A phenylalanine on a helix of the target, a DUF1918 domain-containing protein from Pseudonocardiaceae, lies between two helices of a 93-residue minibinder. The binder's first helix also reaches the target's strands. All structures here are computed, and every statement about binding is a prediction rather than a measurement.

Target: MRAQAGDWLLVKGTIVGSPDELGQILEVRGRDGEPPFLVRWLRDDHKGLVFPGPDAVVLTAREKSAADERQRRQFERAQEEIRAHAAHIPAS

Starting binder: SAEMMAVAQIQKKYNKAWKAAVRLAALVRSPDLEALKRAYKNYKKKLKKFKASFEKHVKKGVLSEENKKSFRSDIKDLDETLRDIKEIIKARE

The two are predicted to dock like this:
């Protein structure tokens, strides 16, 4: 697993109902982009040194931006459907 | 990077709000009005939390004008959806 500063570390929840954890990689302390990573966690804003396990994924800044855009498109489609339904309400 | 962390924290709340809106979209054609009303209340709660997170970070002075404008546009869109669902519920009562 390799990363650079500015990338994101996503650690997937392993227990049903457990949230995924997202942090920004501040520094790469290993050789050639390898772990450990100094990570600033989104949930509580604390820093931790991480050797990521099999449940971790590195997202580049570009990949994170693309994922955010896909989420926005999902909301836009939902909003359009709701608005279209509301537009068919008869005037009283 | 303080701005990047603030944006990510606000977006986490935004994501919860829009996921609640997606659930509403699935329910507007459902005959179960009580399920629609429960999902509406949850959406309103998530939207309130998103707005609170945005205002908190505005007060901290960590957000660029571009990001503030973007989040205010998101709030406007979510408020429009809230109004639309309210009208759908009202028409069915």
């Amino acid at each position: 697993m390799r990363a650079q500063a500015g990338d994101w570390l996503l650690v997937k929840g392993t227990i049903v109902g457990s949230p995924d954890e997202l942090g920004q990689i501040l520094e790469v302390r290993g050789r050639d982009g390898e772990p450990p990573f100094l990570v600033r966690w989104l949930r509580d804003d604390h820093k931790g040194l991480v050797f990521p396990g099999p449940d971790a994924v590195v997202l580049t800044a570009r990949e994170k931006s693309a994922a955010d855009e896909r989420q926005r498109r999902q909301f836009e489609r939902a909003q359009e459907e709701i608005r279209a339904h509301a537009a068919h309400i008869p005037a009283s | 990077s303080a701005e990047m962390m603030a944006v990510a924290q606000i977006q986490k709340k935004y994501n919860k709000a829009w996921k609640a809106a997606v659930r509403l979209a699935a329910l507007v054609r459902s005959p179960d009005l009580e399920a629609l009303k429960r999902a509406y209340k949850n959406y309103k709660k998530k939207l309130k939390k998103f707005k609170a997170s945005f205002e908190k970070h505005v007060k901290k002075g960590v957000l660029s004008e571009e990001n503030k404008k973007s989040f205010r546009s998101d709030i406007k869109d979510l408020d429009e959806t809230l109004r639309d669902i309210k009208e759908i519920i009202k028409a069915r009562e």

That phenylalanine is the target's Phe75. Mutations are always in the binder, and each mutant is compared with the template, the best design so far.

## Mutant 1

What do L78V and T81E do to the third helix? Computed binding goes up, and this becomes the template. Glu81 trades threonine's hydrogen bond to the target's Gln79 for packing against Gln79 and Ile82, plausibly through its longer side chain. Val78 only grazes the target's Phe75, which leucine lay against. Neither mutation can be credited alone.

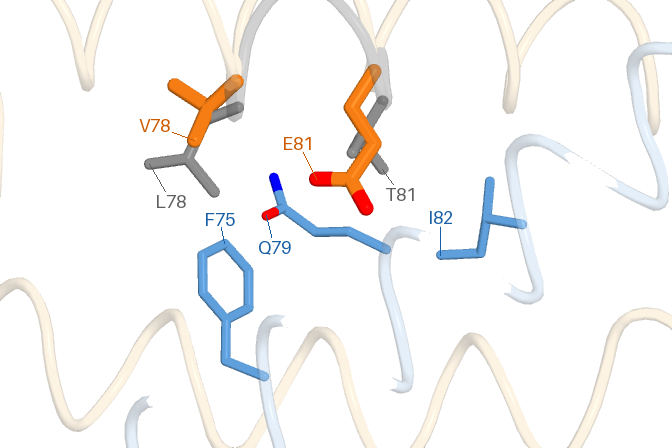
T81E and L78V near the target's Phe75, Gln79 and Ile82, with old side chains gray, new ones orange and target residues blue. Each close-up shows one of several predicted models, with close polar atoms joined by dashes; the text follows the consensus of the predictions, so the two can differ.

## Mutant 2

How does V78L fare with D84L? Computed binding goes down sharply. Leu84 adds the target's Ile82 and Arg83 to aspartate's contact with Ala86, but Leu78 finds no lasting partner. The binder's Ala21 leaves the target's Phe75 and its Trp18 changes partners, suggesting that the extra bulk shifts the helices.

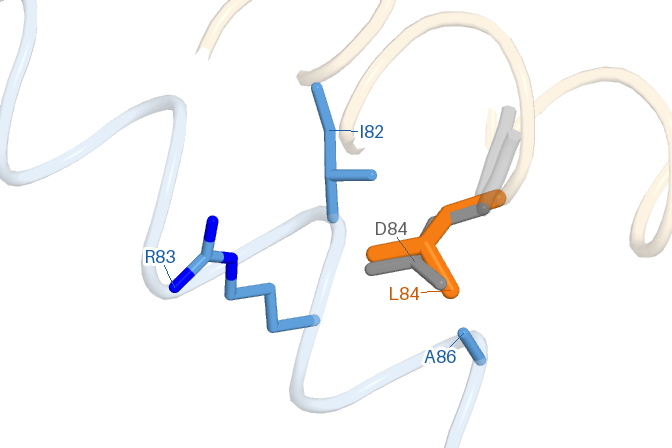
D84L with the target's Ile82, Arg83 and Ala86.

## Mutant 3

What follows from A8G, K19L and E81A? There is a large drop in computed binding. Leu19 reaches the target's Phe75, but Gly8 nearly loses the target's Leu42, and Ala81 gives up most of the packing on its Gln79 and Ile82. Glycine may also loosen the first helix.

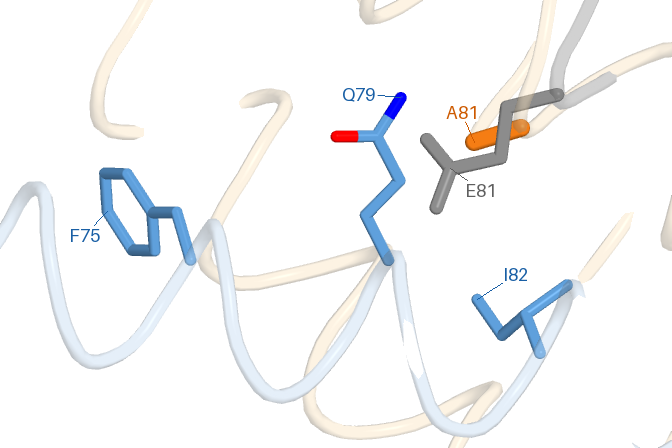
E81A with the target's Phe75, Gln79 and Ile82.

## Mutant 4

And A8I with I88D? Computed binding goes down steeply, with no reliable placement of the binder. In the template, Ala8 rests on the target's Leu42, and Ile88 on its His85, Ala86 and Ile89. Crowding at the first spot or a charge at the second, largely nonpolar one could be responsible.

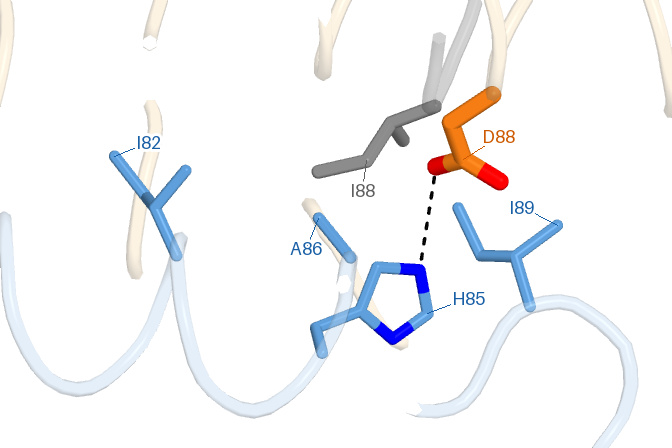
I88D with the target's Ile82, His85, Ala86 and Ile89.

## Mutant 5

What about D84N and E87L? Computed binding holds steady, and the template stays. Asn84 sits on the target's Ala86 as aspartate did, while Leu87, like glutamate, merely brushes its Ile89. Neither negative charge appears necessary.

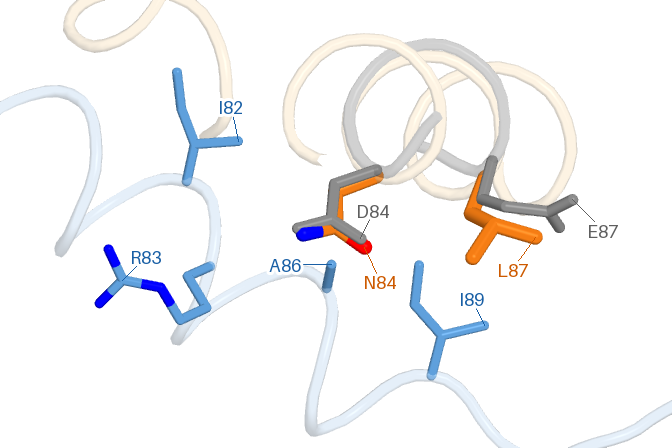
D84N and E87L with the target's Ile82, Arg83, Ala86 and Ile89.

## Mutant 6

How do K12E, V28I and I85V play out? Computed binding goes up, and all three carry forward. Glu12 keeps the target's Leu42, adds Leu22 and forms a salt bridge with Lys64, which may offset the like charge of nearby Asp68. Ile28 loses a backbone hydrogen bond to the target's His85 but packs against that residue and the target's Glu81. Val85 retains the target's Ile82.

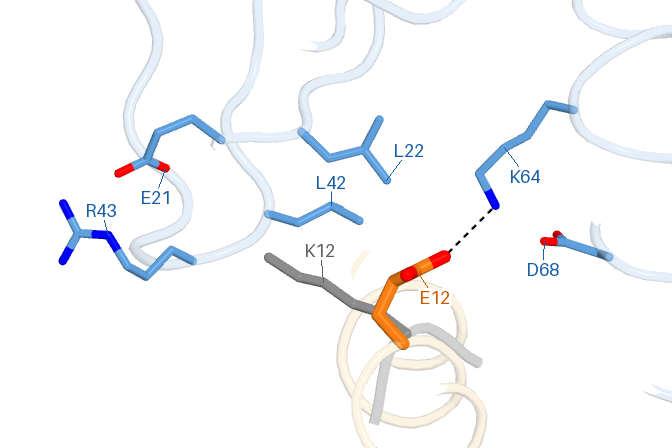
K12E with target residues including Leu22, Leu42, Lys64 and Asp68.

## Mutant 7

What happens with E81K and I88R? Computed binding goes far down, and no trustworthy complex emerges. The replaced residues packed along the target's helix from Gln79 to Ile89. Two positive charges may suit this stretch poorly, given its nonpolar side chains and Arg83.

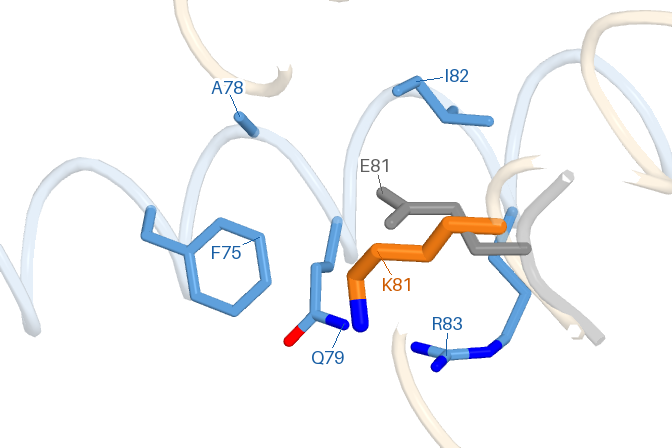
E81K laid onto the template's pose, with the target's Phe75, Gln79, Ile82 and Arg83.

## Mutant 8

What comes of R29E and A91V? They leave computed binding about level and are not kept. Glu29, in a loop, hydrogen-bonds to the target's His85, which arginine hardly reached. Val91 meets the target's Ile89 just as alanine did. An extra bond at the rim need not help.

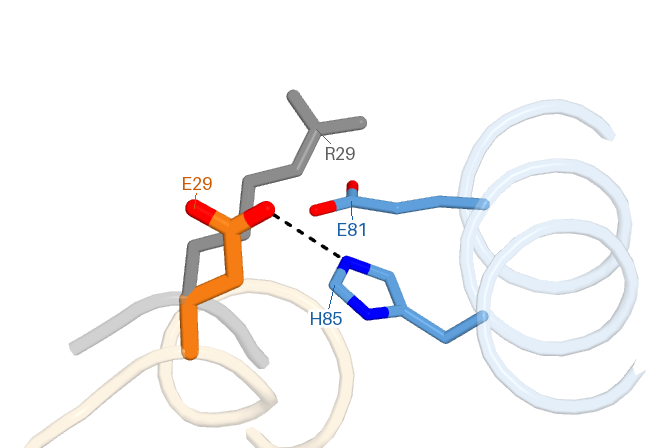
R29E with the target's Glu81 and His85.

## Mutant 9

Where do E12I and Y43L lead? Computed binding goes down heavily, leaving no dependable pose. Isoleucine cannot make Glu12's salt bridge to the target's Lys64. Yet the starting lysine could not either, so losing a polar side chain may matter more. Tyr43 only skimmed the target's Phe75 but might support the binder's fold.

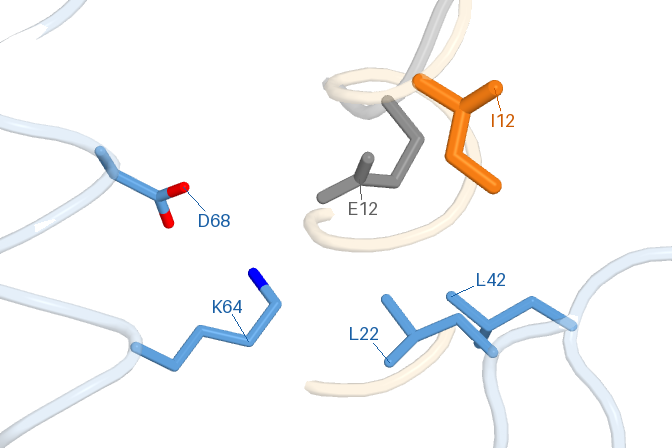
E12I with the target's Leu22, Leu42, Lys64 and Asp68.

## Mutant 10

What is the effect of Y14L and E87A? Computed binding goes up, giving a new template. Leu14 loses tyrosine's faint touch on the target's Phe75, and Ala87 stays at the fringe of its Ile89, so local contacts do not explain the gain. Elsewhere, contacts come and go, including a restored salt bridge from the binder's Asp74 to the target's Arg72.

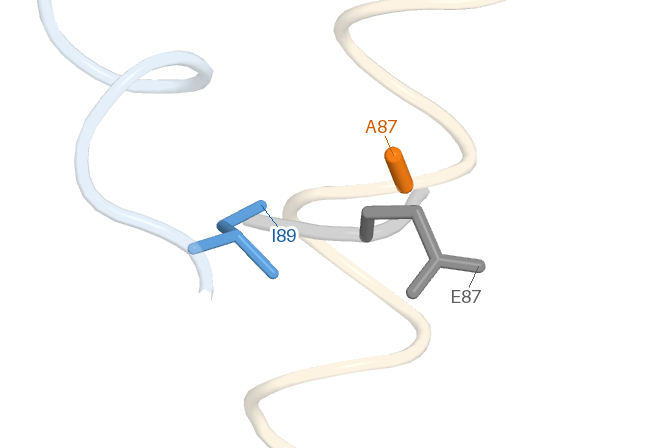
E87A with the target's Ile89.

## Mutant 11

How does the interface respond to N15R, I28W and D84Y? Computed binding goes down. Trp28 adds the target's Glu81 and Tyr84 adds its Arg83, but Arg15 swaps asparagine's hydrogen bond to the target's Asp68 for packing on Gln71. The lost bond or the added bulk may outweigh these new contacts.

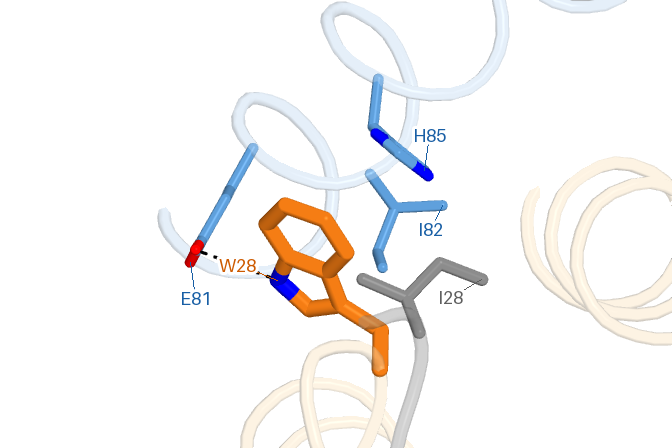
I28W with the target's Glu81, Ile82 and His85.

## Mutant 12

What of R29L, D74S and E81M? Computed binding scarcely moves, so none is kept. Salt bridges from the binder's Arg29 to the target's Glu81 and from the binder's Asp74 to the target's Arg72 disappear. Leu29 now leans on the target's His85, and Met81 adds its Ala78. Nonpolar packing may compensate, or those bridges may contribute little.

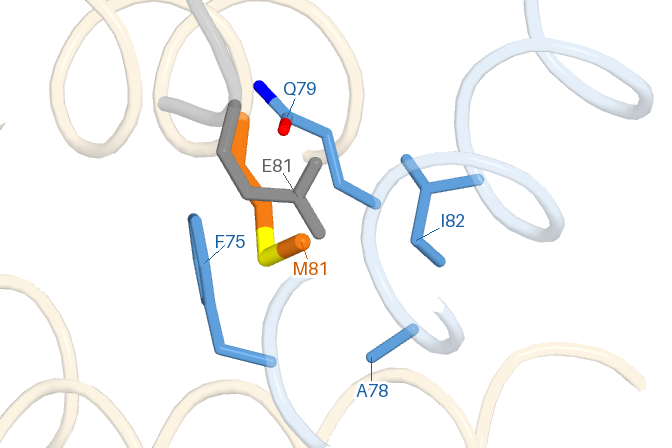
E81M with the target's Phe75, Ala78, Gln79 and Ile82.

## Mutant 13

Do Y40F and K76A make a difference? Computed binding is essentially unchanged, as is the template. Neither position, on the second and third helices respectively, holds a consistent target contact before or after.

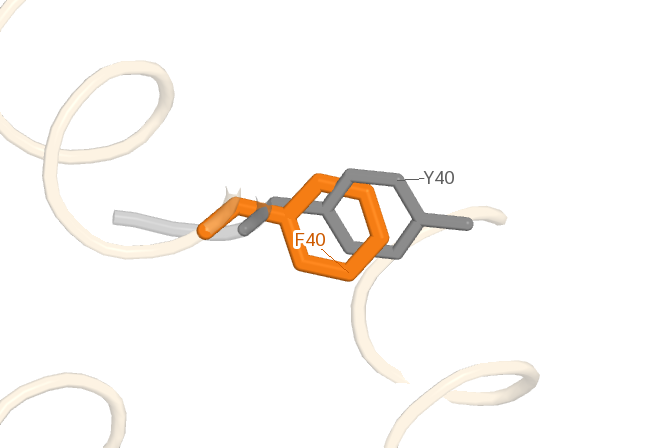
Y40F, with no target residue near enough to draw.

## Mutant 14

What do E81N and I88A bring? Computed binding stays about the same, and the mutant is set aside. Asn81 keeps only the target's Phe75, while Ala88 just grazes its His85 and Ile89. Position 88 apparently tolerates shrinking, which hints that charge was the trouble with aspartate and arginine, though each came with another mutation.

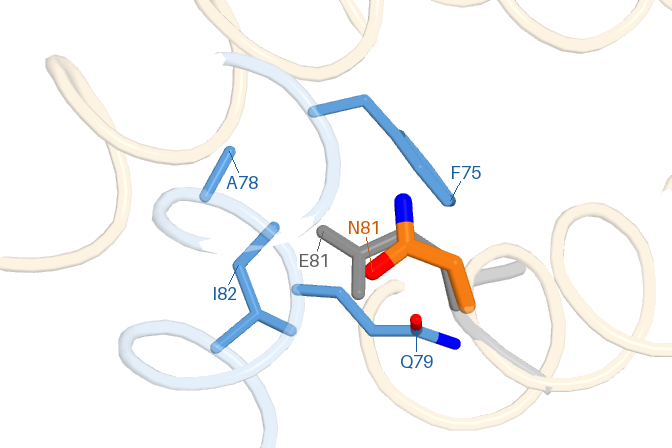
E81N with the target's Phe75, Ala78, Gln79 and Ile82.

## Mutant 15

How about A8M with E81D? Down goes computed binding. Met8 meets the same target residues as alanine, Trp8 and Leu42, so its size buys no new partner. The shorter Asp81 keeps the target's Phe75 and Gln79 but loses Ile82. The salt bridge to the target's Arg72 also breaks.

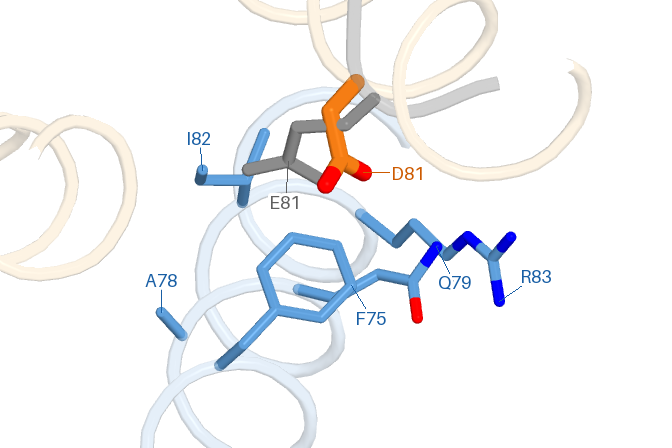
E81D with target residues including Phe75, Gln79 and Ile82.

## Mutant 16

What results from Q11N and E81T? Computed binding shows no real change, and the template stands. Asn11 lets go of the target's Asp68, and Thr81 only brushes its Phe75, Gln79 and Ile82. A new salt bridge from the binder's Asp84 to the target's Arg83 may compensate. Glutamate at 81 seems dispensable here.

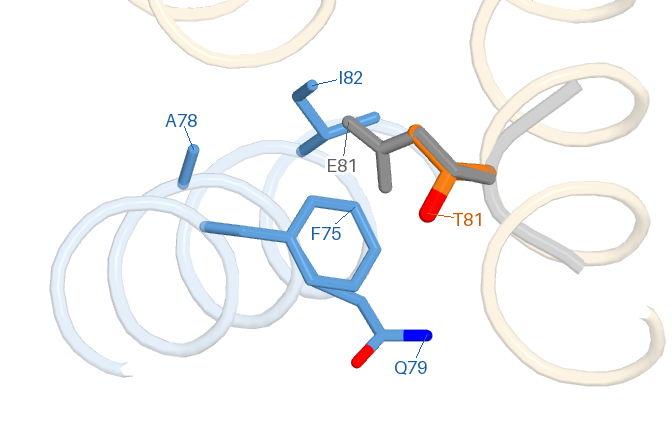
E81T with the target's Phe75, Ala78, Gln79 and Ile82.

## Mutant 17

What if M5W accompanies E81D? Computed binding goes up, and both enter the template. Methionine touched the target's Arg40 and Leu42. The broad ring of Trp5 also covers its Trp8, Trp41 and Asp45, and the side chain hydrogen-bonds to Asp45. Asp81 again loses the target's Ile82. Mutant 15 shares the same template and E81D, so the contrast favors M5W over A8M and suggests that tryptophan drives the gain.

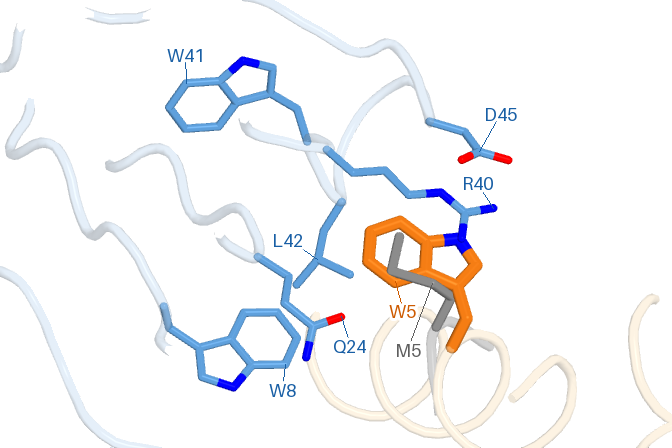
M5W with the target's Trp8, Arg40, Trp41, Leu42 and Asp45.

## Mutant 18

How do W5D and D84V compare? Computed binding goes down, so neither is kept. Asp5 only skims the target's Gln24, Leu26 and Arg40, giving up tryptophan's packing and hydrogen bond. The binder's Gln9 also loses its bond to the backbone of the target's Leu42. Val84 moves from the target's Ala86 to Ile82. The missing ring is a likely cause, though not an isolated one.

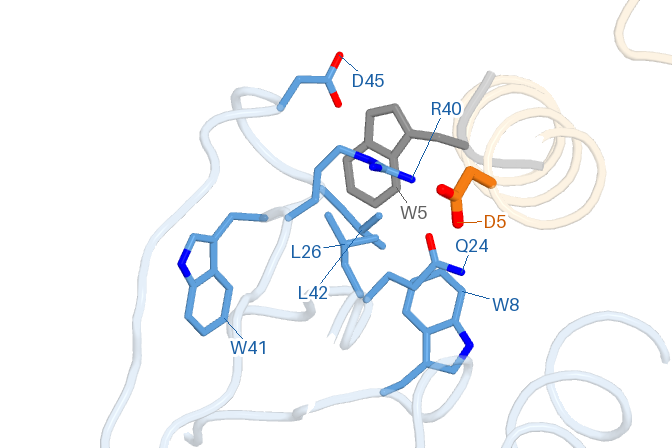
W5D with target residues including Trp8, Gln24, Leu26, Arg40 and Asp45.

## What the target wants

Mutant 17 is the best design, with a confidently modelled interface and computed binding far above the start. It carries M5W, K12E, Y14L, V28I, L78V, T81D, I85V and E87A.

Final binder: SAEMWAVAQIQEKLNKAWKAAVRLAALIRSPDLEALKRAYKNYKKKLKKFKASFEKHVKKGVLSEENKKSFRSDIKDVDEDLRDVKAIIKARE

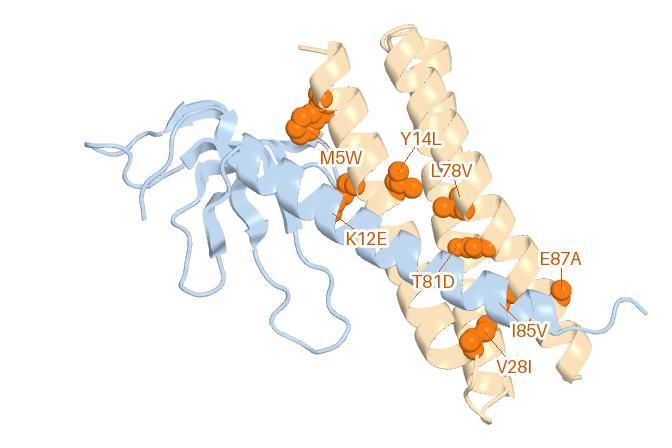
The final complex, with the target pale blue, the binder pale orange and side chains that differ from the start as orange spheres.

At the target's strands, the predictions favor tryptophan at binder position 5, spanning the target's Trp8 and Arg40 to Asp45, with alanine at 8. They favor polar residues nearby: Gln9 bonding to the backbone of the target's Leu42, Glu12 resting on that leucine, and Asn15 bonding to the target's Asp68.

Along the target's helix, the binder's Trp18, Ala21, Asp77 and Val78 surround Phe75. Its Ala25 and Val85 meet the target's Ile82, and its Ile28 and Ile88 meet His85, so modest nonpolar side chains seem to suit this end. Position 81 accepts several acidic or neutral residues, while 84 fares best as aspartate or asparagine.

The predictions argue against replacing Ala8, putting isoleucine at 12, placing hydrophobic residues at 84 or charging 88, and they cast doubt on alanine or lysine at 81. Each warning comes from combined mutations, so the individual blame remains an inference.